The target is a double-stranded DNA-binding family protein from Spermatophyta.

Target sequence: MADPELEAIRQRRMQELMAQRGMGNPQNSEQQKAQEDAKSDAEERRQMMLSQILSSEARERLARIALVKPEKARGVEDVILRAAQMGQIVEKVSEERLISMLEQINNQTTKQTKVTIQRRRSVLDDDD

Starting minibinder sequence: SMTLQELLDVARRTPPSEMTPEQIDEMMELIRQYAADPDDDEIVDKLGDHLMTLLRYKEANGQ

The predicted pose of the binder on its target:
Amino acid sequence: MADPELEAIRQRRMQELMAQRGMGNPQNSEQQKAQEDAKSDAEERRQMMLSQILSSEARERLARIALVKPEKARGVEDVILRAAQMGQIVEKVSEERLISMLEQINNQTTKQTKVTIQRRRSVLDDDD
Amino acid sequence: SMTLQELLDVARRTPPSEMTPEQIDEMMELIRQYAADPDDDEIVDKLGDHLMTLLRYKEANGQ
Repeated sequence: MADPELEAIRQRRMQELMAQRGMGNPQNSEQQKAQEDAKSDAEERRQMMLSQILSSEARERLARIALVKPEKARGVEDVILRAAQMGQIVEKVSEERLISMLEQINNQTTKQTKVTIQRRRSVLDDDD
Repeated sequence: SMTLQELLDVARRTPPSEMTPEQIDEMMELIRQYAADPDDDEIVDKLGDHLMTLLRYKEANGQ
């Protein structure tokens, strides 16, 4: 009985495949198709909101993270969407702010370290 | 066994044009396996960057 972790991993991989492919098999009931369309529309709306909230650089970084750790990326997206819904996002989330959010999530799992990212006006590239 | 740093070095030194499609798939799977544990954001980003490069190469070559 020492395989609950392997079973959970297998089930999680199956769930990821279902979400990624929309396991609405070609078994065509009108209700199943309507549910699949609603899920697809909701995901498109989610991605549209994220593109409005995140800078392009932040969105590209999140896409790279999603390739490696899709569940972590989704959790970060959820935090960002909730903050936007609460009116706490007044300008696009920069890549630097996204990195700070990722560090906060990491610290909640390993240790707690507060890093306050100050808004930076890096209008100038003076190093050269 | 290969360390994370060795994986990053191999990925950096080995352009996708010199890899077979099977080697690309294996590299991508290795990267995902190594990423399962680390909480280091910069390592995760570097691994994701390598995955993105491999995916873009496969896309450009029709698969």

Every structure and outcome here is a computed prediction, not a laboratory measurement.

Could Met52Val weaken the binder's interaction with the target?

Yes, it is predicted to weaken it. Met52, in the binder's third helix, rests against the target's Ala63, Arg64 and Leu67, whereas the valine variant cannot be placed reliably. A short, branched side chain probably cannot span that patch. Methionine stays.

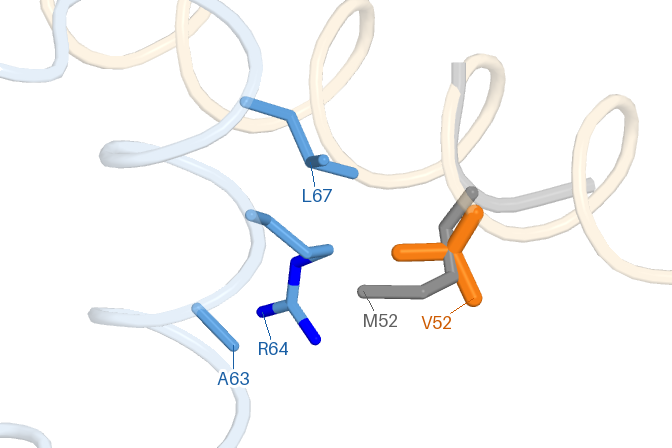
Met52Val overlaid on the earlier pose, with the old side chain gray, the new one orange, and target Ala63, Arg64 and Leu67 blue. Throughout, dashed lines are the polar contacts of just the one model drawn; a bond that most other predictions lack is treated as absent in the text.

What do Glu29Trp and Ala35Ser do to binding?

Nothing notable; predicted binding holds steady. Both lie in the second helix, where position 29 makes no lasting target contact either way. Ala35 touches target Val68 and forms a backbone hydrogen bond with target Lys69, while serine simply leans on Lys69. Binder Ile31 and Arg32 settle against Val68 as binder Val44 leaves Lys69, so gains may offset losses. Neither substitution is kept.

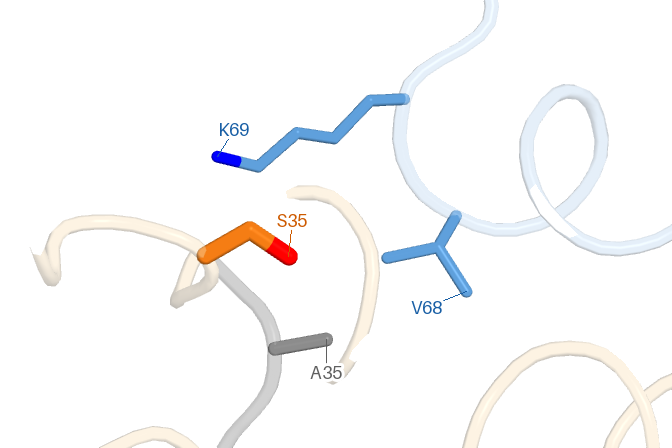
Ala35Ser beside target Val68 and Lys69.

Would the Arg32Trp variant be a stronger or a weaker candidate for binding the target?

Far weaker, the prediction suggests. Arg32, in the second helix, donates a hydrogen bond to the backbone of target Leu67. With tryptophan, no dependable complex emerges, perhaps because its rigid ring fits poorly where a flexible chain lay. The starting design stands.

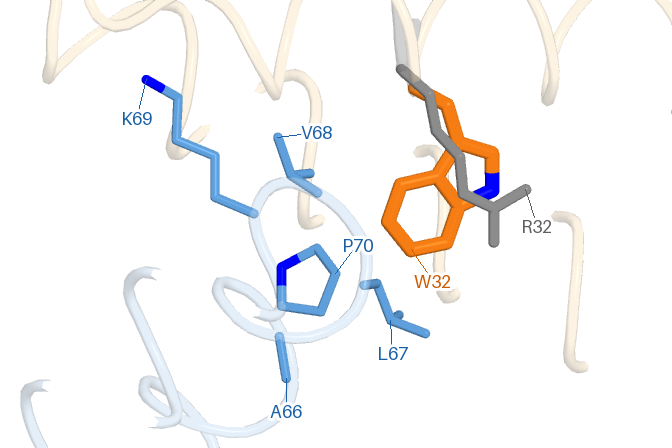
Arg32Trp overlaid near target Leu67, Val68 and Lys69.

Could Asp41Glu with Asp49Gly weaken the interaction?

Unlikely; this third-helix pair is predicted to strengthen it. Glu41 keeps aspartate's salt bridge to target Lys72, contact with Leu102 and hydrogen bond to Asn106, and adds a backbone hydrogen bond with target Arg61. Gly49 only grazes target Arg64, which Asp49 pressed against. Binder Arg32 and Ala35 lose their hydrogen bonds to the target, and binder Val44 leaves target Val68. Longer reach at 41 or less crowding at 49 may help, but neither is tested alone. This becomes the best design so far.

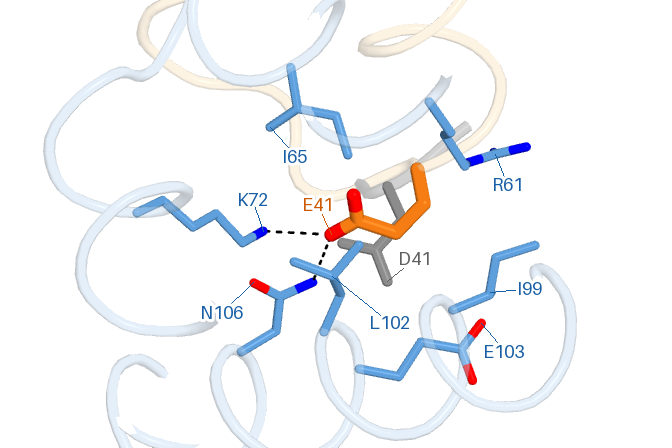
Asp41Glu among target Arg61, Lys72, Leu102 and Asn106.

What do Gln33Leu and Gly49Asp do to binding?

They weaken it in the prediction. Position 33, in the second helix, has no steady target partner before or after, while the restored Asp49 again lies against target Arg64. This hints that glycine suits position 49 better despite touching less, although Leu33 could share the blame. Both substitutions are dropped.

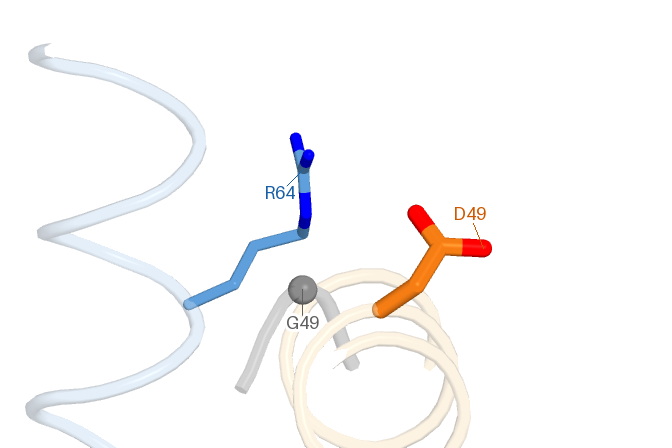
Gly49Asp beside target Arg64.

Would Lys46Glu make a stronger or a weaker candidate?

Stronger, by prediction, and it joins the best design so far. Neither residue at this third-helix position holds a steady target contact, so contacts do not explain the gain. Swapping a positive charge for a negative one may suit a target site rich in arginine and lysine.

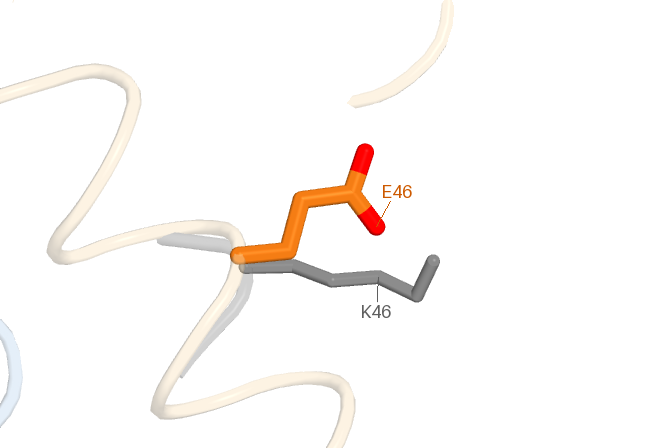
Lys46Glu, with the old binder overlaid on the new pose.

Could Gln5Lys with Asp45Trp weaken the interaction?

Yes, it is expected to weaken it greatly. Gln5, in the first helix, has no regular target partner, but Asp45, in the third, forms salt bridges with target Arg61 and Arg64. The candidate has no trustworthy bound arrangement and is set aside. Replacing that acid with a bulky neutral ring is the likelier cause, though the two effects are not separated.

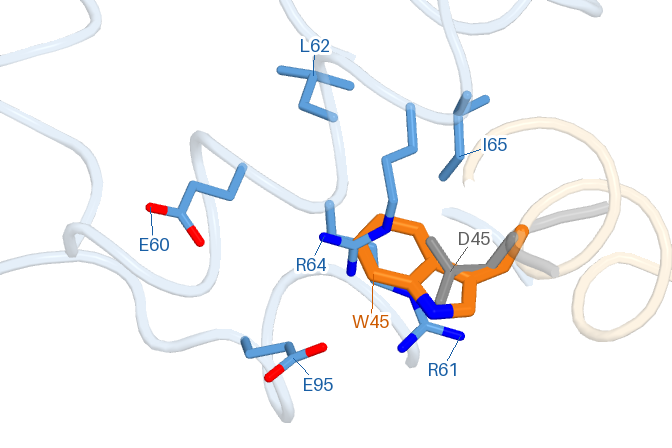
Asp45Trp overlaid near target Arg61, Arg64 and Ile65.

What does Gly48Gln do to binding?

It sharply weakens predicted binding. Gly48, in the third helix, just brushes target Arg64, Leu67 and Val68, and with glutamine the binder's placement becomes uncertain. Having no side chain probably lets the helices approach closely here, so glycine stays.

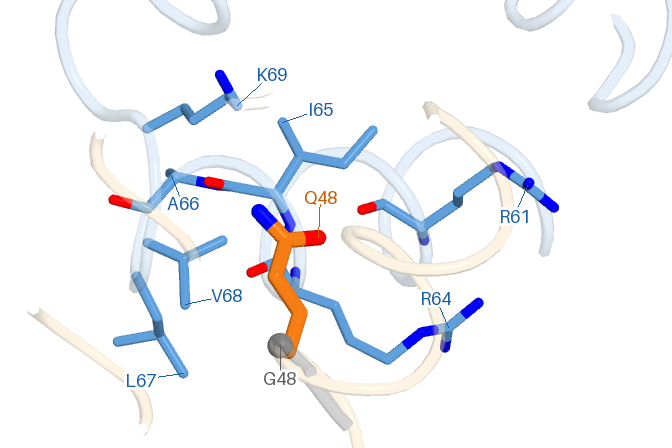
Gly48Gln overlaid near target Arg64, Leu67 and Val68.

Would the Pro38Glu variant be a stronger or a weaker candidate?

Stronger, as modelled. Pro38, in the loop before the third helix, hardly reaches target Lys69, whereas Glu38 makes a backbone hydrogen bond with it. Removing proline's ring may let the loop adjust, and the negative charge may help near lysine. The substitution is carried forward.

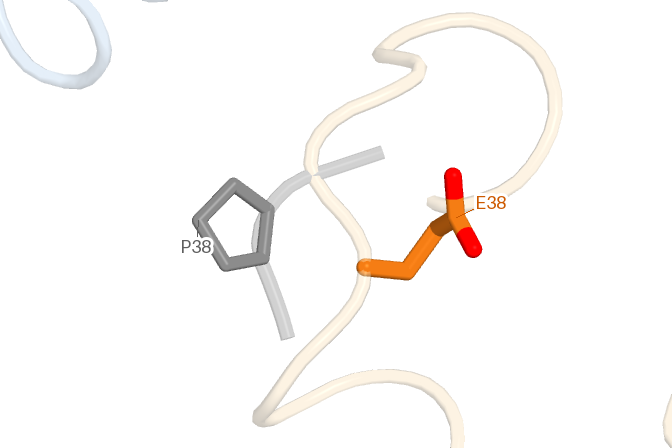
Pro38Glu, with the old binder overlaid on the new pose.

Could Ala35Lys with Glu41His weaken the interaction?

Yes, severely, according to the prediction. Ala35 nestles against target Val68, and Glu41 engages target Lys72, Leu102 and Asn106; after the changes, no convincing complex forms. Lysine may crowd a tight spot, and histidine lacks the negative charge for the salt bridge. Either could be responsible, and neither is kept.

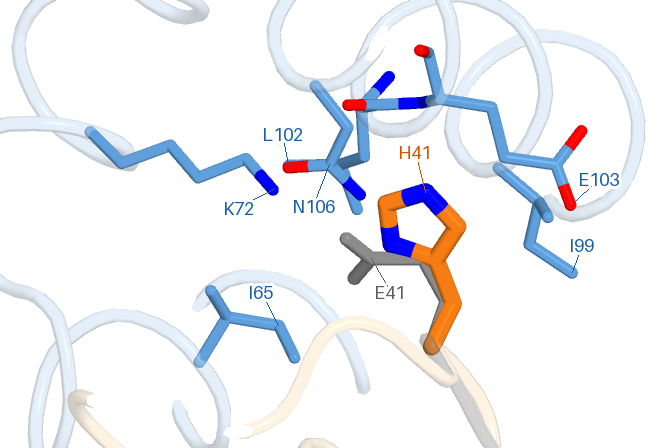
Glu41His overlaid near target Lys72, Leu102 and Asn106.

What do Glu41Asp and Val44Lys do to binding?

They greatly weaken computed binding, leaving the binder without a reliable position. Aspartate at 41 already reaches target Lys72 in the starting design, so suspicion falls mainly on position 44. There, in the third helix, valine sits against target Ile65 and Lys69, and lysine would probably bury a positive charge near another. The pair is discarded.

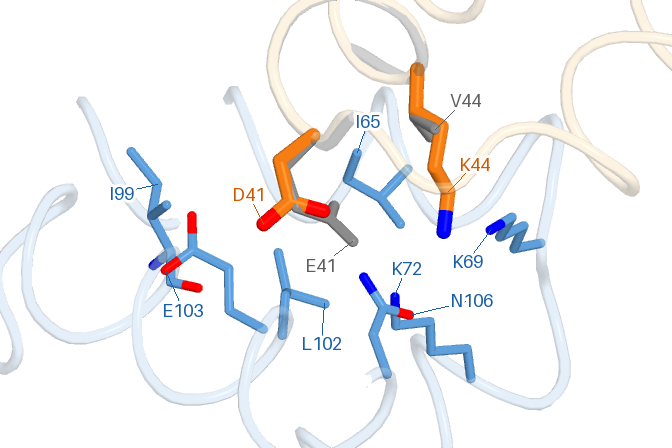
Glu41Asp and Val44Lys overlaid near target Ile65, Lys69 and Lys72.

Would Met52Arg make a stronger or a weaker candidate?

Neither; it is predicted to be equivalent. Arginine retains methionine's contacts with target Arg64 and Leu67 and gains a salt bridge to target Glu60. However, it gives up target Ala63 and brings like charge close to Arg64, while binder Leu55 loses hold of Leu67. These effects may cancel, with arginine's length preserving a reach that valine lacks. Met52 remains.

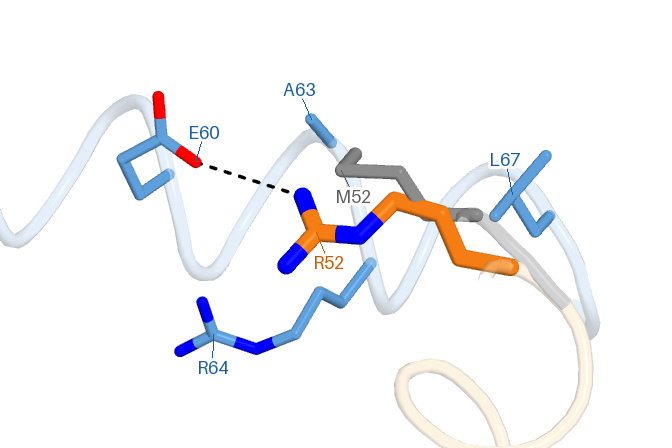
Met52Arg among target Glu60, Ala63, Arg64 and Leu67.

Could Ala11Leu with Asp37Val weaken the interaction?

Unlikely; it is expected to stay similar. Position 11 is in the first helix and position 37 in the second, and neither engages the target consistently before or after. The best design so far is unchanged.

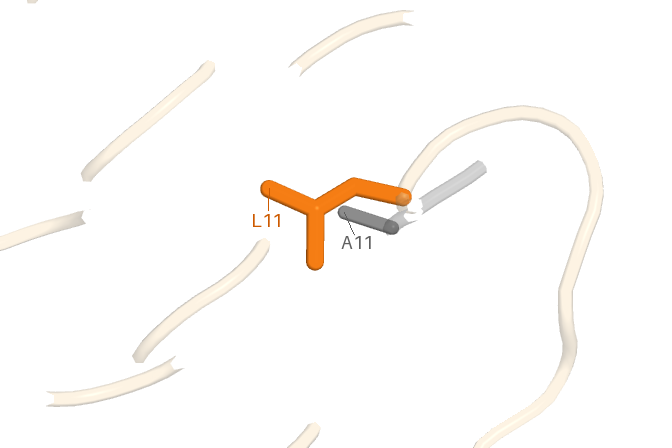
A close view of Ala11Leu on the binder.

What do Ala11Leu and Ala36Asp do to binding?

Little; modelled binding stays about level. Leu11 again finds no target partner, and Asp36, in the second helix, skims target Lys69 just as alanine does. Binder Ala35 regains its backbone hydrogen bond with Lys69, without evident net benefit. Neither substitution is adopted.

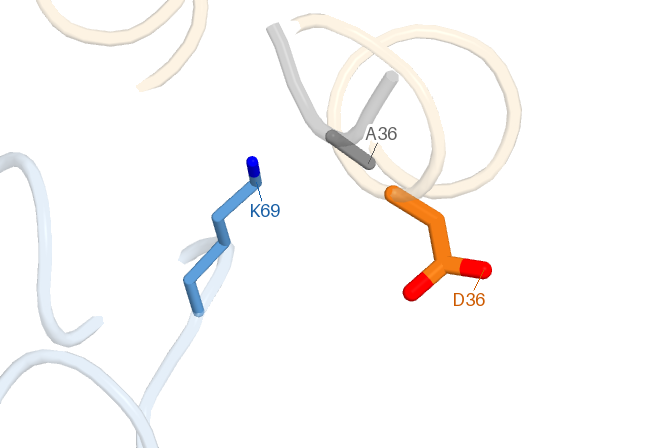
Ala36Asp beside target Lys69.

Would the Ile31Lys variant be a stronger or a weaker candidate?

Much weaker, the prediction indicates. Ile31, in the second helix, only lightly touches target Val68, yet the lysine variant has no settled fit. So slight a contact explains little; the charge may disturb the binder's own packing or be repelled by the basic target site. Isoleucine stays.

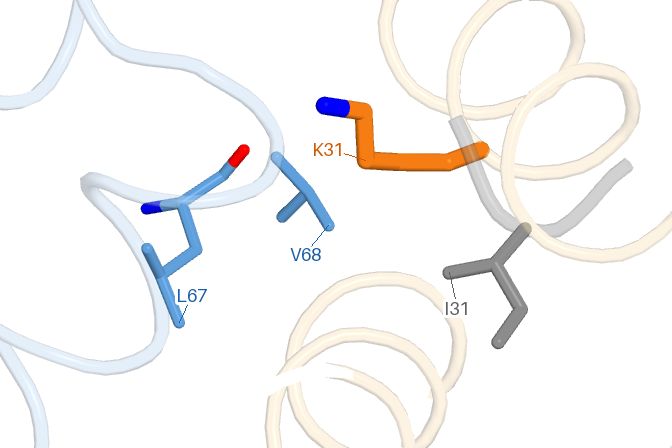
Ile31Lys overlaid near target Leu67 and Val68.

Could Glu41Tyr with Glu42Trp weaken the interaction?

Yes, weaker binding is predicted. These third-helix glutamates form salt bridges with target Lys72 and Arg61, respectively. Tyr41 instead lies against target Ile65, Lys69, Ile99 and Leu102, and Trp42 against target Arg61 and Ile99. Binder Ala35 and Ala36 gain backbone hydrogen bonds with Lys69, but binder positions 39 and 41 lose their hydrogen bonds to target Asn106, and binder Asp45 fits less closely against target Arg64. The added aromatic contact apparently cannot repay the lost polar pairings, and the pair is not kept.

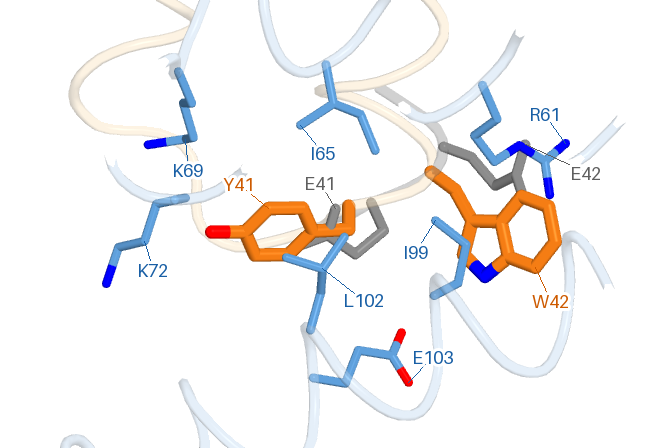
Glu41Tyr and Glu42Trp among target Arg61, Lys72, Ile99 and Leu102.

Which design comes out best overall?

It is the one carrying Pro38Glu, Asp41Glu, Lys46Glu and Asp49Gly. It is predicted to bind far better than the start, with a confidently modelled interface.

Final sequence: SMTLQELLDVARRTPPSEMTPEQIDEMMELIRQYAADEDDEEIVDELGGHLMTLLRYKEANGQ

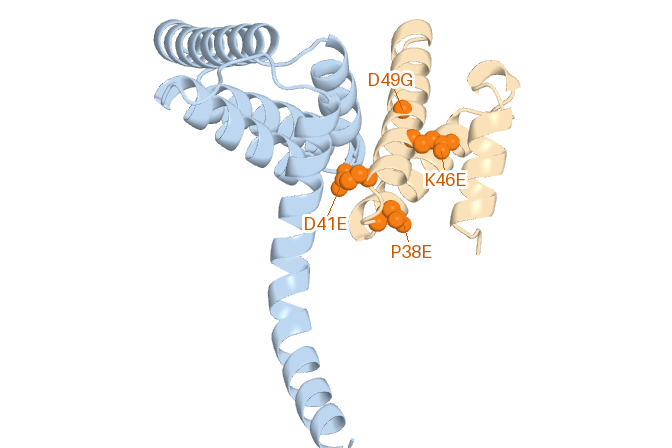
The final complex, with the target pale blue, the binder pale orange and side chains that differ from the start as orange spheres.

What does this target want from a binder?

The predictions favor acidic side chains facing its basic residues. Binder Glu41 pairs with target Lys72 and also meets Leu102 and Asn106, binder Glu42 pairs with target Arg61, and binder Asp45 bridges target Arg61 and Arg64. Glutamate at binder position 46 helps without a steady contact. In the binder's loop, Glu38 and Asp39 make backbone hydrogen bonds with target Lys69 and Asn106, respectively.

They also favor a snug nonpolar surface, with binder Ala35, Val44, Leu51, Met52 and Leu55 covering the target's stretch from Ala63 to Lys69. Binder position 52 seems to need a long side chain, and glycine is preferred at 48 and probably at 49. The changes to avoid are lysine at 31, tryptophan at 32, glutamine at 48 and valine at 52. With less certainty, because they come in pairs, the predictions also discourage lysine at 35 or 44 and trading the acids at 41, 42 or 45 for aromatic rings.